# Side-chain replacements in an antibody Fv directed at a MoaD/ThiS family protein

The target was a MoaD/ThiS family protein from Thermoprotei: MIRLHGILREESNTRELIVEGRCLTEVIEKLPESVRKVIMKYSQYLLILVNGKRVYDLTAVLEDNDIVDMIPPAGGGIL

The starting Fv, with heavy (HC) and light (LC) chains each numbered sequentially, was: VH: QVQLQETGGGLVQPGGSMKISCVTSGFSLSNSFMSWVRQSPGKGLEWVAEIISYEDIETTYYAPSVKGRFTVSRDDSQNMVYLQMNNLRAEDTGIYYCAQDLGNGYIFAYWGQGTTVTVSS VL: DIVLTQTPLTLPVSPGQRATISCRASQSLKTSLGTYLNWYQQKPGQPPKLLVHAVSNLASGVPARFSGSGSGTDFTLTIHPVEPEDFATYYCQQGSRLPATFGGGTKLEIK

The predicted pose of the binder on its target:
């Protein structure tokens, strides 16, 4: 399951999706284009958690019941 | 304005415990990525622990050198981040900073002034 | 853990000159999301101050005389021209792999 947070949720009009795939690269390719475009727009700033753990390698193997959280930049900081 | 201030450092014997605090303001602690980073002459700058909070998500990470001995936590109502340090060792001596990470690559944009922890007999 | 090796350890320069500080990572810092190599300045008695994030992005309020570059395992921070207030210690730091790690520092000194 993929969960979208904050501005990702707002711009995609999607809170969560169930998508099958061996890794995040495959999962992202299977997303609706409107959702995938929002994810790609913010990709450099995105925090991705798999079962609560930071992931930077989108080719890492996923398991069937993995929970993926996609989190936009947070806090009061502006770069 | 993001402001961070550490308190609670001092002298402690090896094997002892200490809890240090970070008072936060200027942002929502419940939607933040906070880290502890320490600095010592022997090991330089070293990332210690992180608490990520966003909506219904809360998760923590620890450097291998402190995992199992240190616990990071928060109290949103008090705007506080804590680091509970148990079974302290001489190599844990240093200046402890709380820092705000922007959530994509451990980009420590805001730092407190630090509090000194000294582990000595 | 990723080891960041900074060179030189100490860099004597005169104001107005170019300073170039190198950071070498023990493995590639490239990720699917970006390359997270950051640079900090630290003066005595102060916390580190973020200068550059994600290789080449200047933090807010950092003068244009600072620039970062590099890729993969090899990165540089350049200061040109060096100003009197730039004499400090500079650290690279990676956030591409857990745990985040820092370089040993480069002390920029007046020549």
């Amino acid at each position: 399951m993929i969960r979208l947070h904050g501005i990702l949720r707002e711009e995609s009009n999607t809170r969560e999706l169930i998508v099958e795939g061996r890794c995040l690269t495959e999962v992202i390719e299977k997303l609706p284009e409107s959702v995938r475009k929002v994810i790609m727009k913010y990709s450099q700033y995105l925090l991705i958690l798999v079962n609560g753990k930071r992931v930077y390698d989108l080719t890492a193997v996923l398991e069937d019941n993995d929970i993926v959280d996609m989190i936009p930049p947070a806090g009061g900081g502006i770069l | 304005q993001v402001q961070l201030q550490e308190t609670g450092g001092g002298l402690v014997q090896p094997g002892g415990s200490m809890k240090i605090s970070c008072v936060t303001s200027g942002f929502s602690l419940s939607n933040s990525f906070m880290s502890w980073v320490r600095q010592s002459p022997g090991k330089g700058l070293e990332w210690v622990a992180e608490i990520i909070s966003y909506e219904d998500i809360e998760t923590t990470y620890y450097a291998p050198s402190v995992k199992g001995r240190f616990t990071v936590s928060r109290d949103d109502s008090q705007n506080m981040v804590y680091l509970q340090m148990n079974n302290l060792r001489a190599e844990d001596t240093g200046i402890y900073y709380c820092a705000q990470d922007l959530g994509n690559g451990y980009i420590f944009a805001y730092w407190g002034q630090g509090t000194t922890v000294t582990v000595s007999s | 853990d990723i080891v960041l090796t900074q060179t030189p350890l100490t860099l004597p320069v005169s104001p107005g000159q170019r300073a170039t500080i190198s950071c070498r990572a023990s493995q590639s810092l490239k990720t699917s999301l970006g390359t997270y190599l950051n640079w900090y300045q630290q003066k005595p008695g102060q916390p580190p101050k973020l200068l550059v994030h994600a290789v080449s992005n200047l933090a807010s309020g950092v003068p244009a005389r600072f620039s970062g570059s590099g890729s993969g395992t090899d990165f540089t921070l350049t200061i040109h021209p060096v100003e009197p207030e730039d004499f400090a210690t500079y650290y690279c730091q990676q956030g591409s792999r857990l745990p985040a790690t820092f370089g040993g520092g480069t002390k920029l000194e007046i020549k």

All structures and binding outcomes were predicted from models of the interface rather than measured.

1. In silico, the HC Leu102 to Phe variant's affinity improved over the starting design. This CDR-H3 leucine had rested against target Gly77 and Leu79. Phenylalanine kept the Leu79 contact and formed a backbone hydrogen bond with target Ala74, while HC Gln100 and Tyr110 gained hydrogen bonds to the target's C-terminal tail. The ring may have seated the loop better against this glycine-rich stretch. The variant became the reference, the design on which further replacements were made and judged.

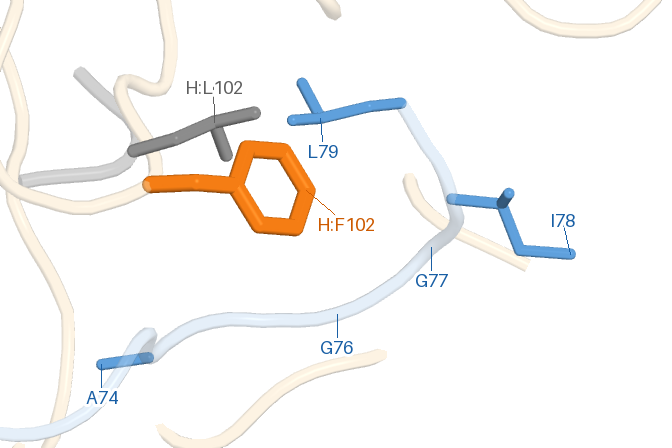
HC Leu102 (gray) to Phe (orange), with target Ala74, Gly77 and Leu79 in blue. Throughout, dashed lines are the polar contacts of just the one model drawn; the text follows the consensus of the predictions, so the two can differ.

2. Once HC Phe27 to Tyr, Thr59 to Pro and Phe102 to Leu were combined with LC Thr31 to Val, the predicted interaction was weakened. No reliable pose emerged, leaving the new contacts unknown. Undoing the previous gain probably contributed, although HC Phe27, which had touched target Gly75, could also have mattered.

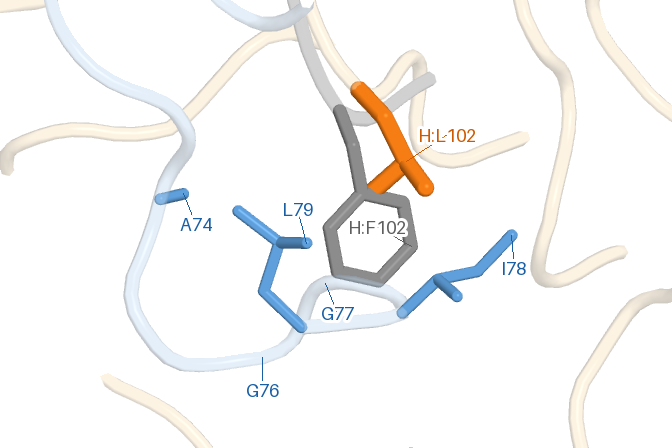
HC Phe102 to Leu, beside target Ala74, Gly77 and Leu79.

3. With HC Tyr54 to Lys, Ile57 to Thr and Tyr106 to Asp, plus LC Ser96 to Gln, the Fv was predicted to bind less tightly. In the reference, HC Tyr54 and Ile57 of CDR-H2 covered target His5 and Ile71, and HC Tyr106 hydrogen-bonded to target Arg54. The variant could not be placed confidently, but its more polar side chains may have suited these surfaces poorly.

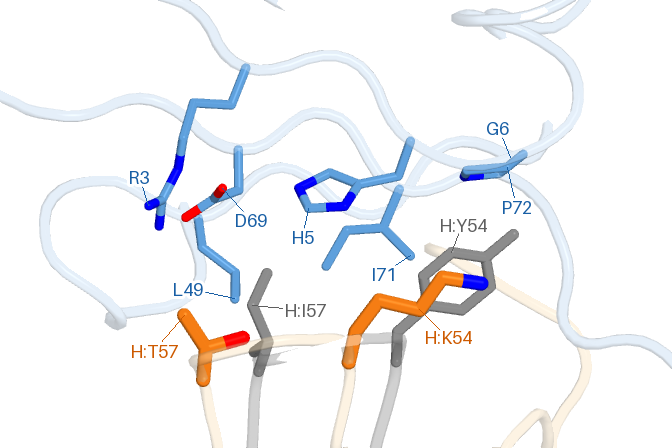
HC Tyr54 to Lys and Ile57 to Thr, near target His5, Asp69 and Ile71.

4. HC Phe102 to Leu, Asn104 to Trp and Tyr110 to Leu, with LC Leu33 to His, made the modelled Fv hold the target less firmly. Tryptophan reached further nonpolar residues, including target Ile48 and Val55. However, HC Leu102 and Leu110 lacked their predecessors' hydrogen bonds to the tail, and LC His33 exchanged target Ile48 for Ser43. These losses may have outweighed any added packing.

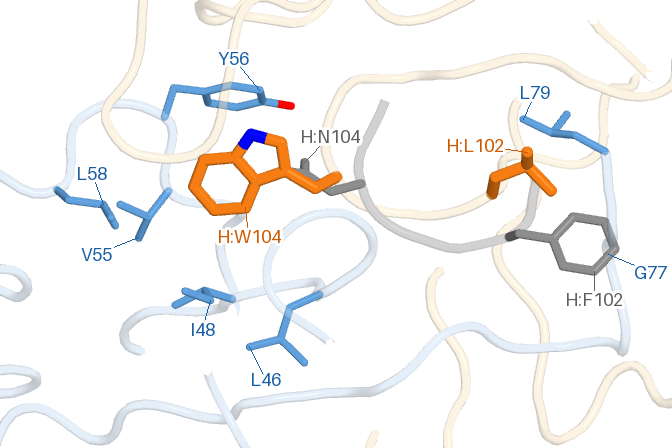
HC Asn104 to Trp and Phe102 to Leu, with target Ile48, Tyr56 and Leu79.

5. For HC Tyr54 to Trp, Glu55 to Asp and Phe102 to Leu, with LC Ser96 to Gln, computed binding was lower. Tryptophan retained the tyrosine's partners. Aspartate, shorter than glutamate, lost the salt bridge to target Arg9 and the hydrogen bonds to target His5 and Gly6. Insufficient reach plausibly added to the cost of removing HC Phe102.

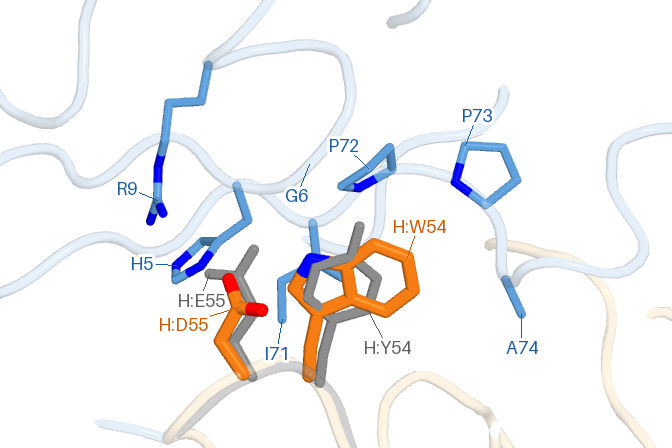
HC Tyr54 to Trp and Glu55 to Asp, near target His5, Arg9 and Ile71.

6. Carrying HC Phe102 to Leu, Gly105 to Pro and Tyr106 to Gly, the Fv was expected to bind less readily. HC Tyr106 had both lain against and hydrogen-bonded to target Arg54, which glycine only grazed. Proline, like the glycine it replaced, made little contact. CDR-H3 thus seemed to loosen at both the arginine and the tail.

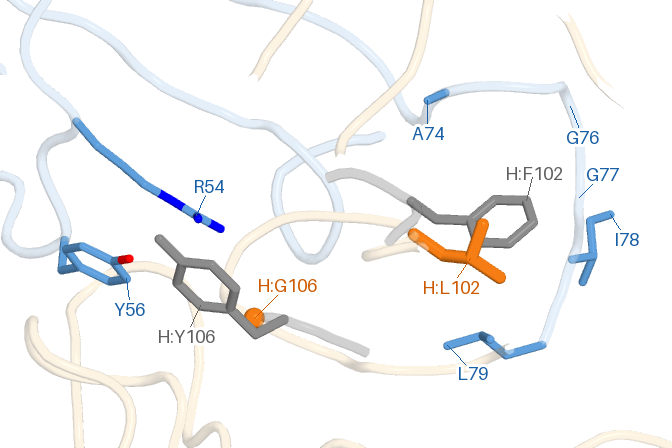
HC Phe102 to Leu and Tyr106 to Gly, with target Arg54, Ala74 and Leu79.

7. In silico, the variant with HC Gln100 to Tyr and LC Ser32 to Lys and Ser60 to Trp declined in affinity relative to the reference. The original residues had hydrogen-bonded to the backbone of target Gly76, Leu58 and Leu79, respectively. Bulkier side chains may have obstructed these close approaches, though no dependable pose was available to confirm it.

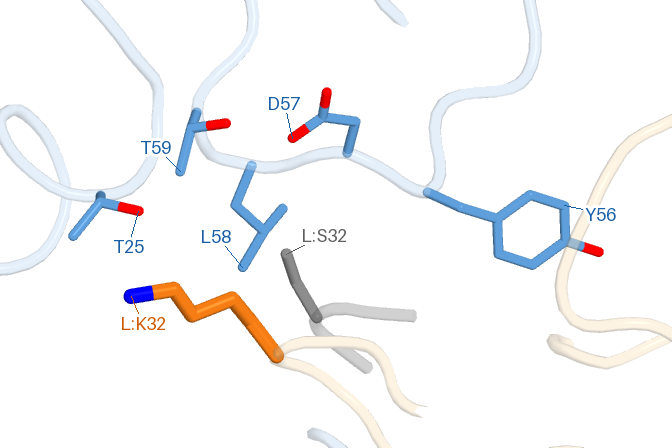
LC Ser32 to Lys, beside target Tyr56, Asp57 and Leu58.

8. Once LC Thr31 to Val was made alone, the predicted interaction was preserved. Both similarly shaped residues lay against target Tyr56, suggesting that the hydroxyl at this CDR-L1 position was dispensable. HC Asn104 stopped packing against that tyrosine without evident cost. The replacement was not carried forward.

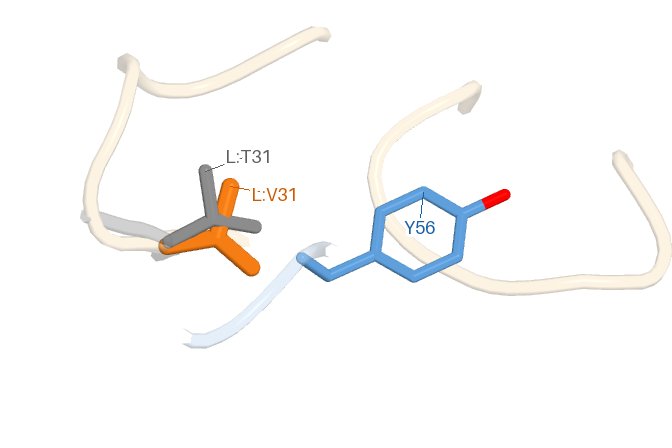
LC Thr31 to Val, next to target Tyr56.

9. With LC Leu33 to Phe, the modelled Fv appeared to bind about as tightly as the reference. The ring kept target Ile48 and Leu58 as partners and added target Tyr56, but HC Ile52 and Asn104 each lost some packing. Gains and losses may have cancelled, and leucine was retained.

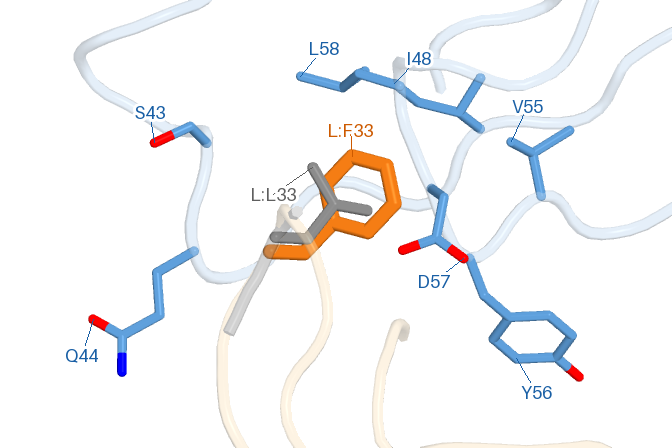
LC Leu33 to Phe, among target Ile48, Tyr56 and Leu58.

10. Put simply, HC Asp101 to Lys loosened the Fv's predicted hold on the target. A CDR-H3 salt bridge with target Arg54 gave way to two neighbouring positive charges, and HC Gln100 lost its contacts with the tail. Because the replacement stood alone, it gave direct support for charge complementarity at this site.

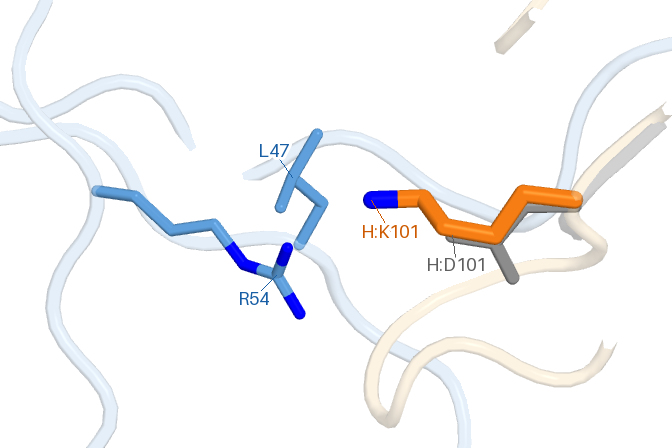
HC Asp101 to Lys, near target Leu47 and Arg54.

11. For HC Ile52 to Val, Tyr54 to Ser, Ile57 to Pro and Thr59 to Ser, computed binding was far lower. These CDR-H2 residues had together covered a largely nonpolar surface including target Leu47, Ile71 and Pro72. The new arrangement was uncertain, but smaller side chains probably covered less of it, and proline may have distorted the loop.

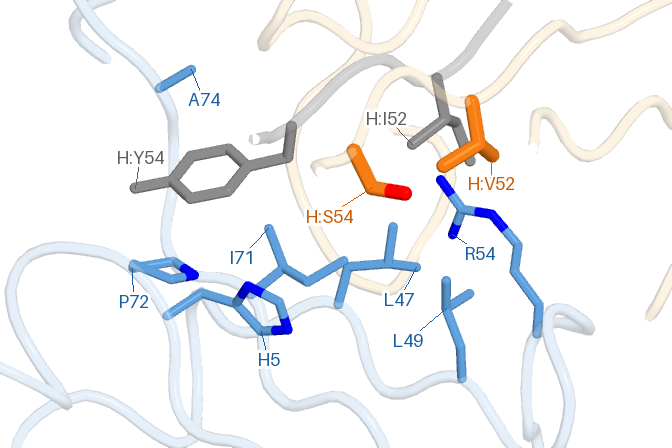
HC Tyr54 to Ser and Ile52 to Val, with target Leu47, Arg54 and Ile71.

12. Carrying HC Phe33 to Gln, Asp56 to Arg and Asn104 to Met, the Fv was predicted to bind more readily. Asparagine had touched target Leu46 and Tyr56. Flexible, nonpolar methionine lay among target Leu47, Ile48, Arg54, Val55 and Tyr56, its backbone hydrogen-bonding to target Leu46, Arg54 and Tyr56. HC Gln33 kept only target Leu47, and HC Arg56 had no lasting partner. Methionine was therefore the likeliest contributor, although it was not tested alone. All three replacements entered the reference.

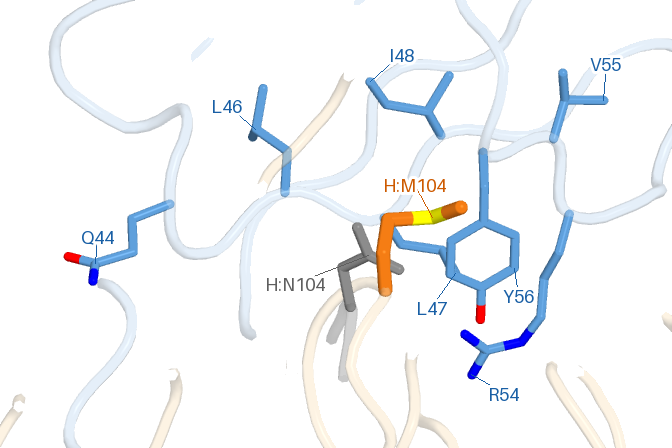
HC Asn104 to Met, among target Leu47, Ile48, Val55 and Tyr56.

13. In silico, the variant with HC Phe102 to Gly and Ile107 to Ala and LC Thr31 to Tyr and Leu33 to Ala fell far below the new reference in affinity. Both HC residues had contacted target Leu79, while LC Leu33 had covered target Ile48, Tyr56 and Leu58. No trustworthy pose resulted, but stripping hydrophobic bulk from both regions was a plausible cause.

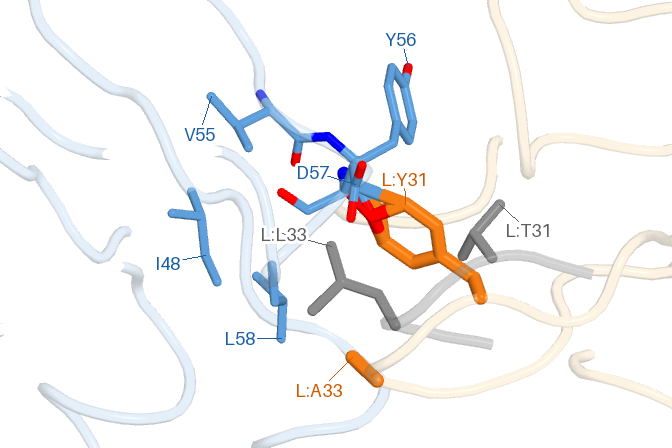
LC Leu33 to Ala and Thr31 to Tyr, near target Ile48, Tyr56 and Leu58.

14. Once HC Ile52 to Phe and Ile107 to Thr were made with LC Thr31 to Gly, the predicted interaction was severely undermined. HC Ile52 had fitted against target Leu47 and Arg54, where a ring may have been too large. The other replacements could have reduced packing at target Leu79 and Tyr56. Without a confident structure, these explanations remained tentative.

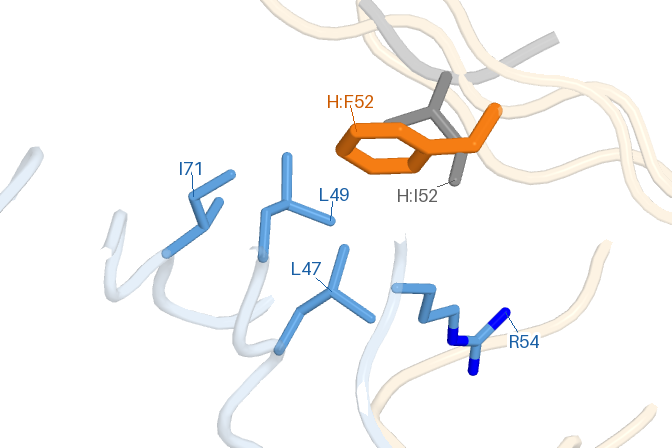
HC Ile52 to Phe, beside target Leu47, Leu49 and Arg54.

15. With HC Ser28 to Thr, Met104 to Asn and Tyr106 to Gly, plus LC Lys30 to Ser, the modelled Fv bound far less tightly. Asparagine formed hydrogen bonds to the target backbone but lost methionine's packing, and glycine no longer engaged target Arg54. The salt bridge from HC Glu55 to target Arg9 also disappeared. The other two positions had no persistent contacts before or after, which pointed to CDR-H3.

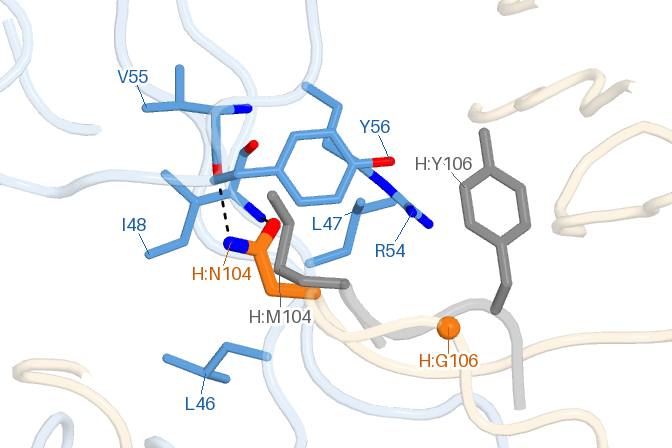
HC Met104 to Asn and Tyr106 to Gly, with target Ile48, Arg54 and Tyr56.

16. HC Tyr54 to Lys, Tyr106 to Leu and Tyr110 to Arg, with LC Ser96 to Thr, made the computed association weaker. Lysine gained a hydrogen bond to target His5, but leucine could only rest against target Arg54 without bonding to it. HC Glu55 again lost its salt bridge and HC Ile57 its packing, suggesting that CDR-H2 had shifted.

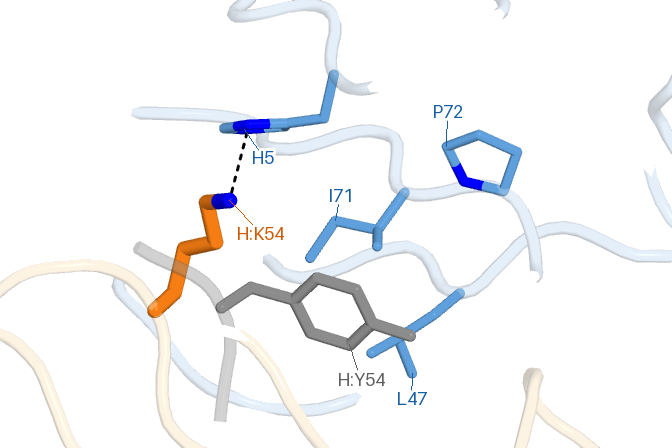
HC Tyr54 to Lys, near target His5, Leu47 and Ile71.

17. For HC Tyr54 to Phe and Ile57 to Val, with LC Ser32 to Asp and Leu98 to Glu, predicted binding was higher. LC Asp32 kept the serine's contacts and added a backbone hydrogen bond with target Tyr56, despite lying near the like-charged target Asp57. HC Phe54 and Val57 retained target Ile71 and Asp69, respectively, while LC Glu98 made only marginal contact. Elsewhere, HC Glu55 gained a salt bridge to target Arg15, but HC Thr59 and Tyr61 lost hydrogen bonds. These mixed changes singled out no cause. The variant became the reference.

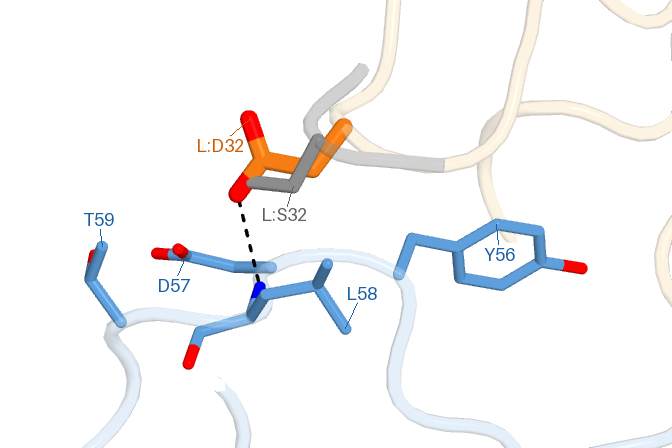
LC Ser32 to Asp, beside target Tyr56, Asp57 and Leu58.

18. Carrying HC Ser28 to Ala and LC Asp32 to Asn, Tyr36 to Phe and Ser60 to Gly, the Fv was expected to bind less readily. Asparagine hydrogen-bonded to target Asp57 but gave up the backbone bonds with target Tyr56 and Leu58. Contacts at the other positions changed little, so those bonds may have been worth more than relief of the charge repulsion.

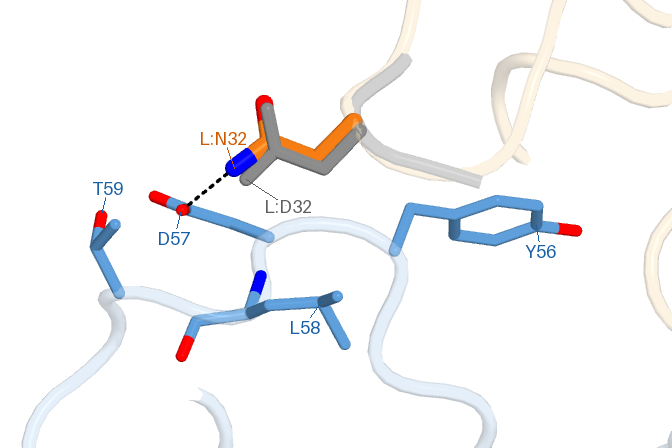
LC Asp32 to Asn, with target Tyr56, Asp57 and Leu58.

Variant 17 was the best design, with predicted binding far above that of the starting Fv and an interface modelled with moderate confidence. It carried HC Gln33, Phe54, Arg56, Val57, Phe102 and Met104, together with LC Asp32 and Glu98.

Its sequence was: VH: QVQLQETGGGLVQPGGSMKISCVTSGFSLSNSQMSWVRQSPGKGLEWVAEIISFERVETTYYAPSVKGRFTVSRDDSQNMVYLQMNNLRAEDTGIYYCAQDFGMGYIFAYWGQGTTVTVSS VL: DIVLTQTPLTLPVSPGQRATISCRASQSLKTDLGTYLNWYQQKPGQPPKLLVHAVSNLASGVPARFSGSGSGTDFTLTIHPVEPEDFATYYCQQGSREPATFGGGTKLEIK

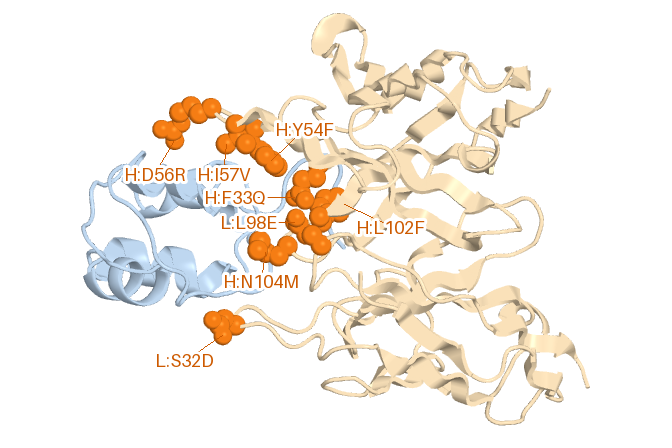
The final complex, with the target pale blue, the Fv pale orange and side chains differing from the start as orange spheres.

Overall, the predictions favored a CDR-H3 that combined hydrophobic packing with polar contacts to target Arg54. Single replacements supported phenylalanine at HC 102, beside the target's tail, and an acidic residue at HC 101, facing the arginine. Combined replacements suggested methionine at HC 104, tyrosine at HC 106 and isoleucine at HC 107. In CDR-H2, they pointed to isoleucine at HC 52, an aromatic ring at HC 54 against target Ile71, and glutamate at HC 55 to reach target Arg9 and Arg15. Around target Tyr56 and Leu58, the models favored aspartate at LC 32 with its backbone bonds intact, and accepted threonine or valine at LC 31 and leucine or phenylalanine at LC 33. They disfavored a positive charge beside target Arg54 and, less certainly, bulky residues at close backbone contacts or the trimming of packed side chains to glycine, alanine or serine.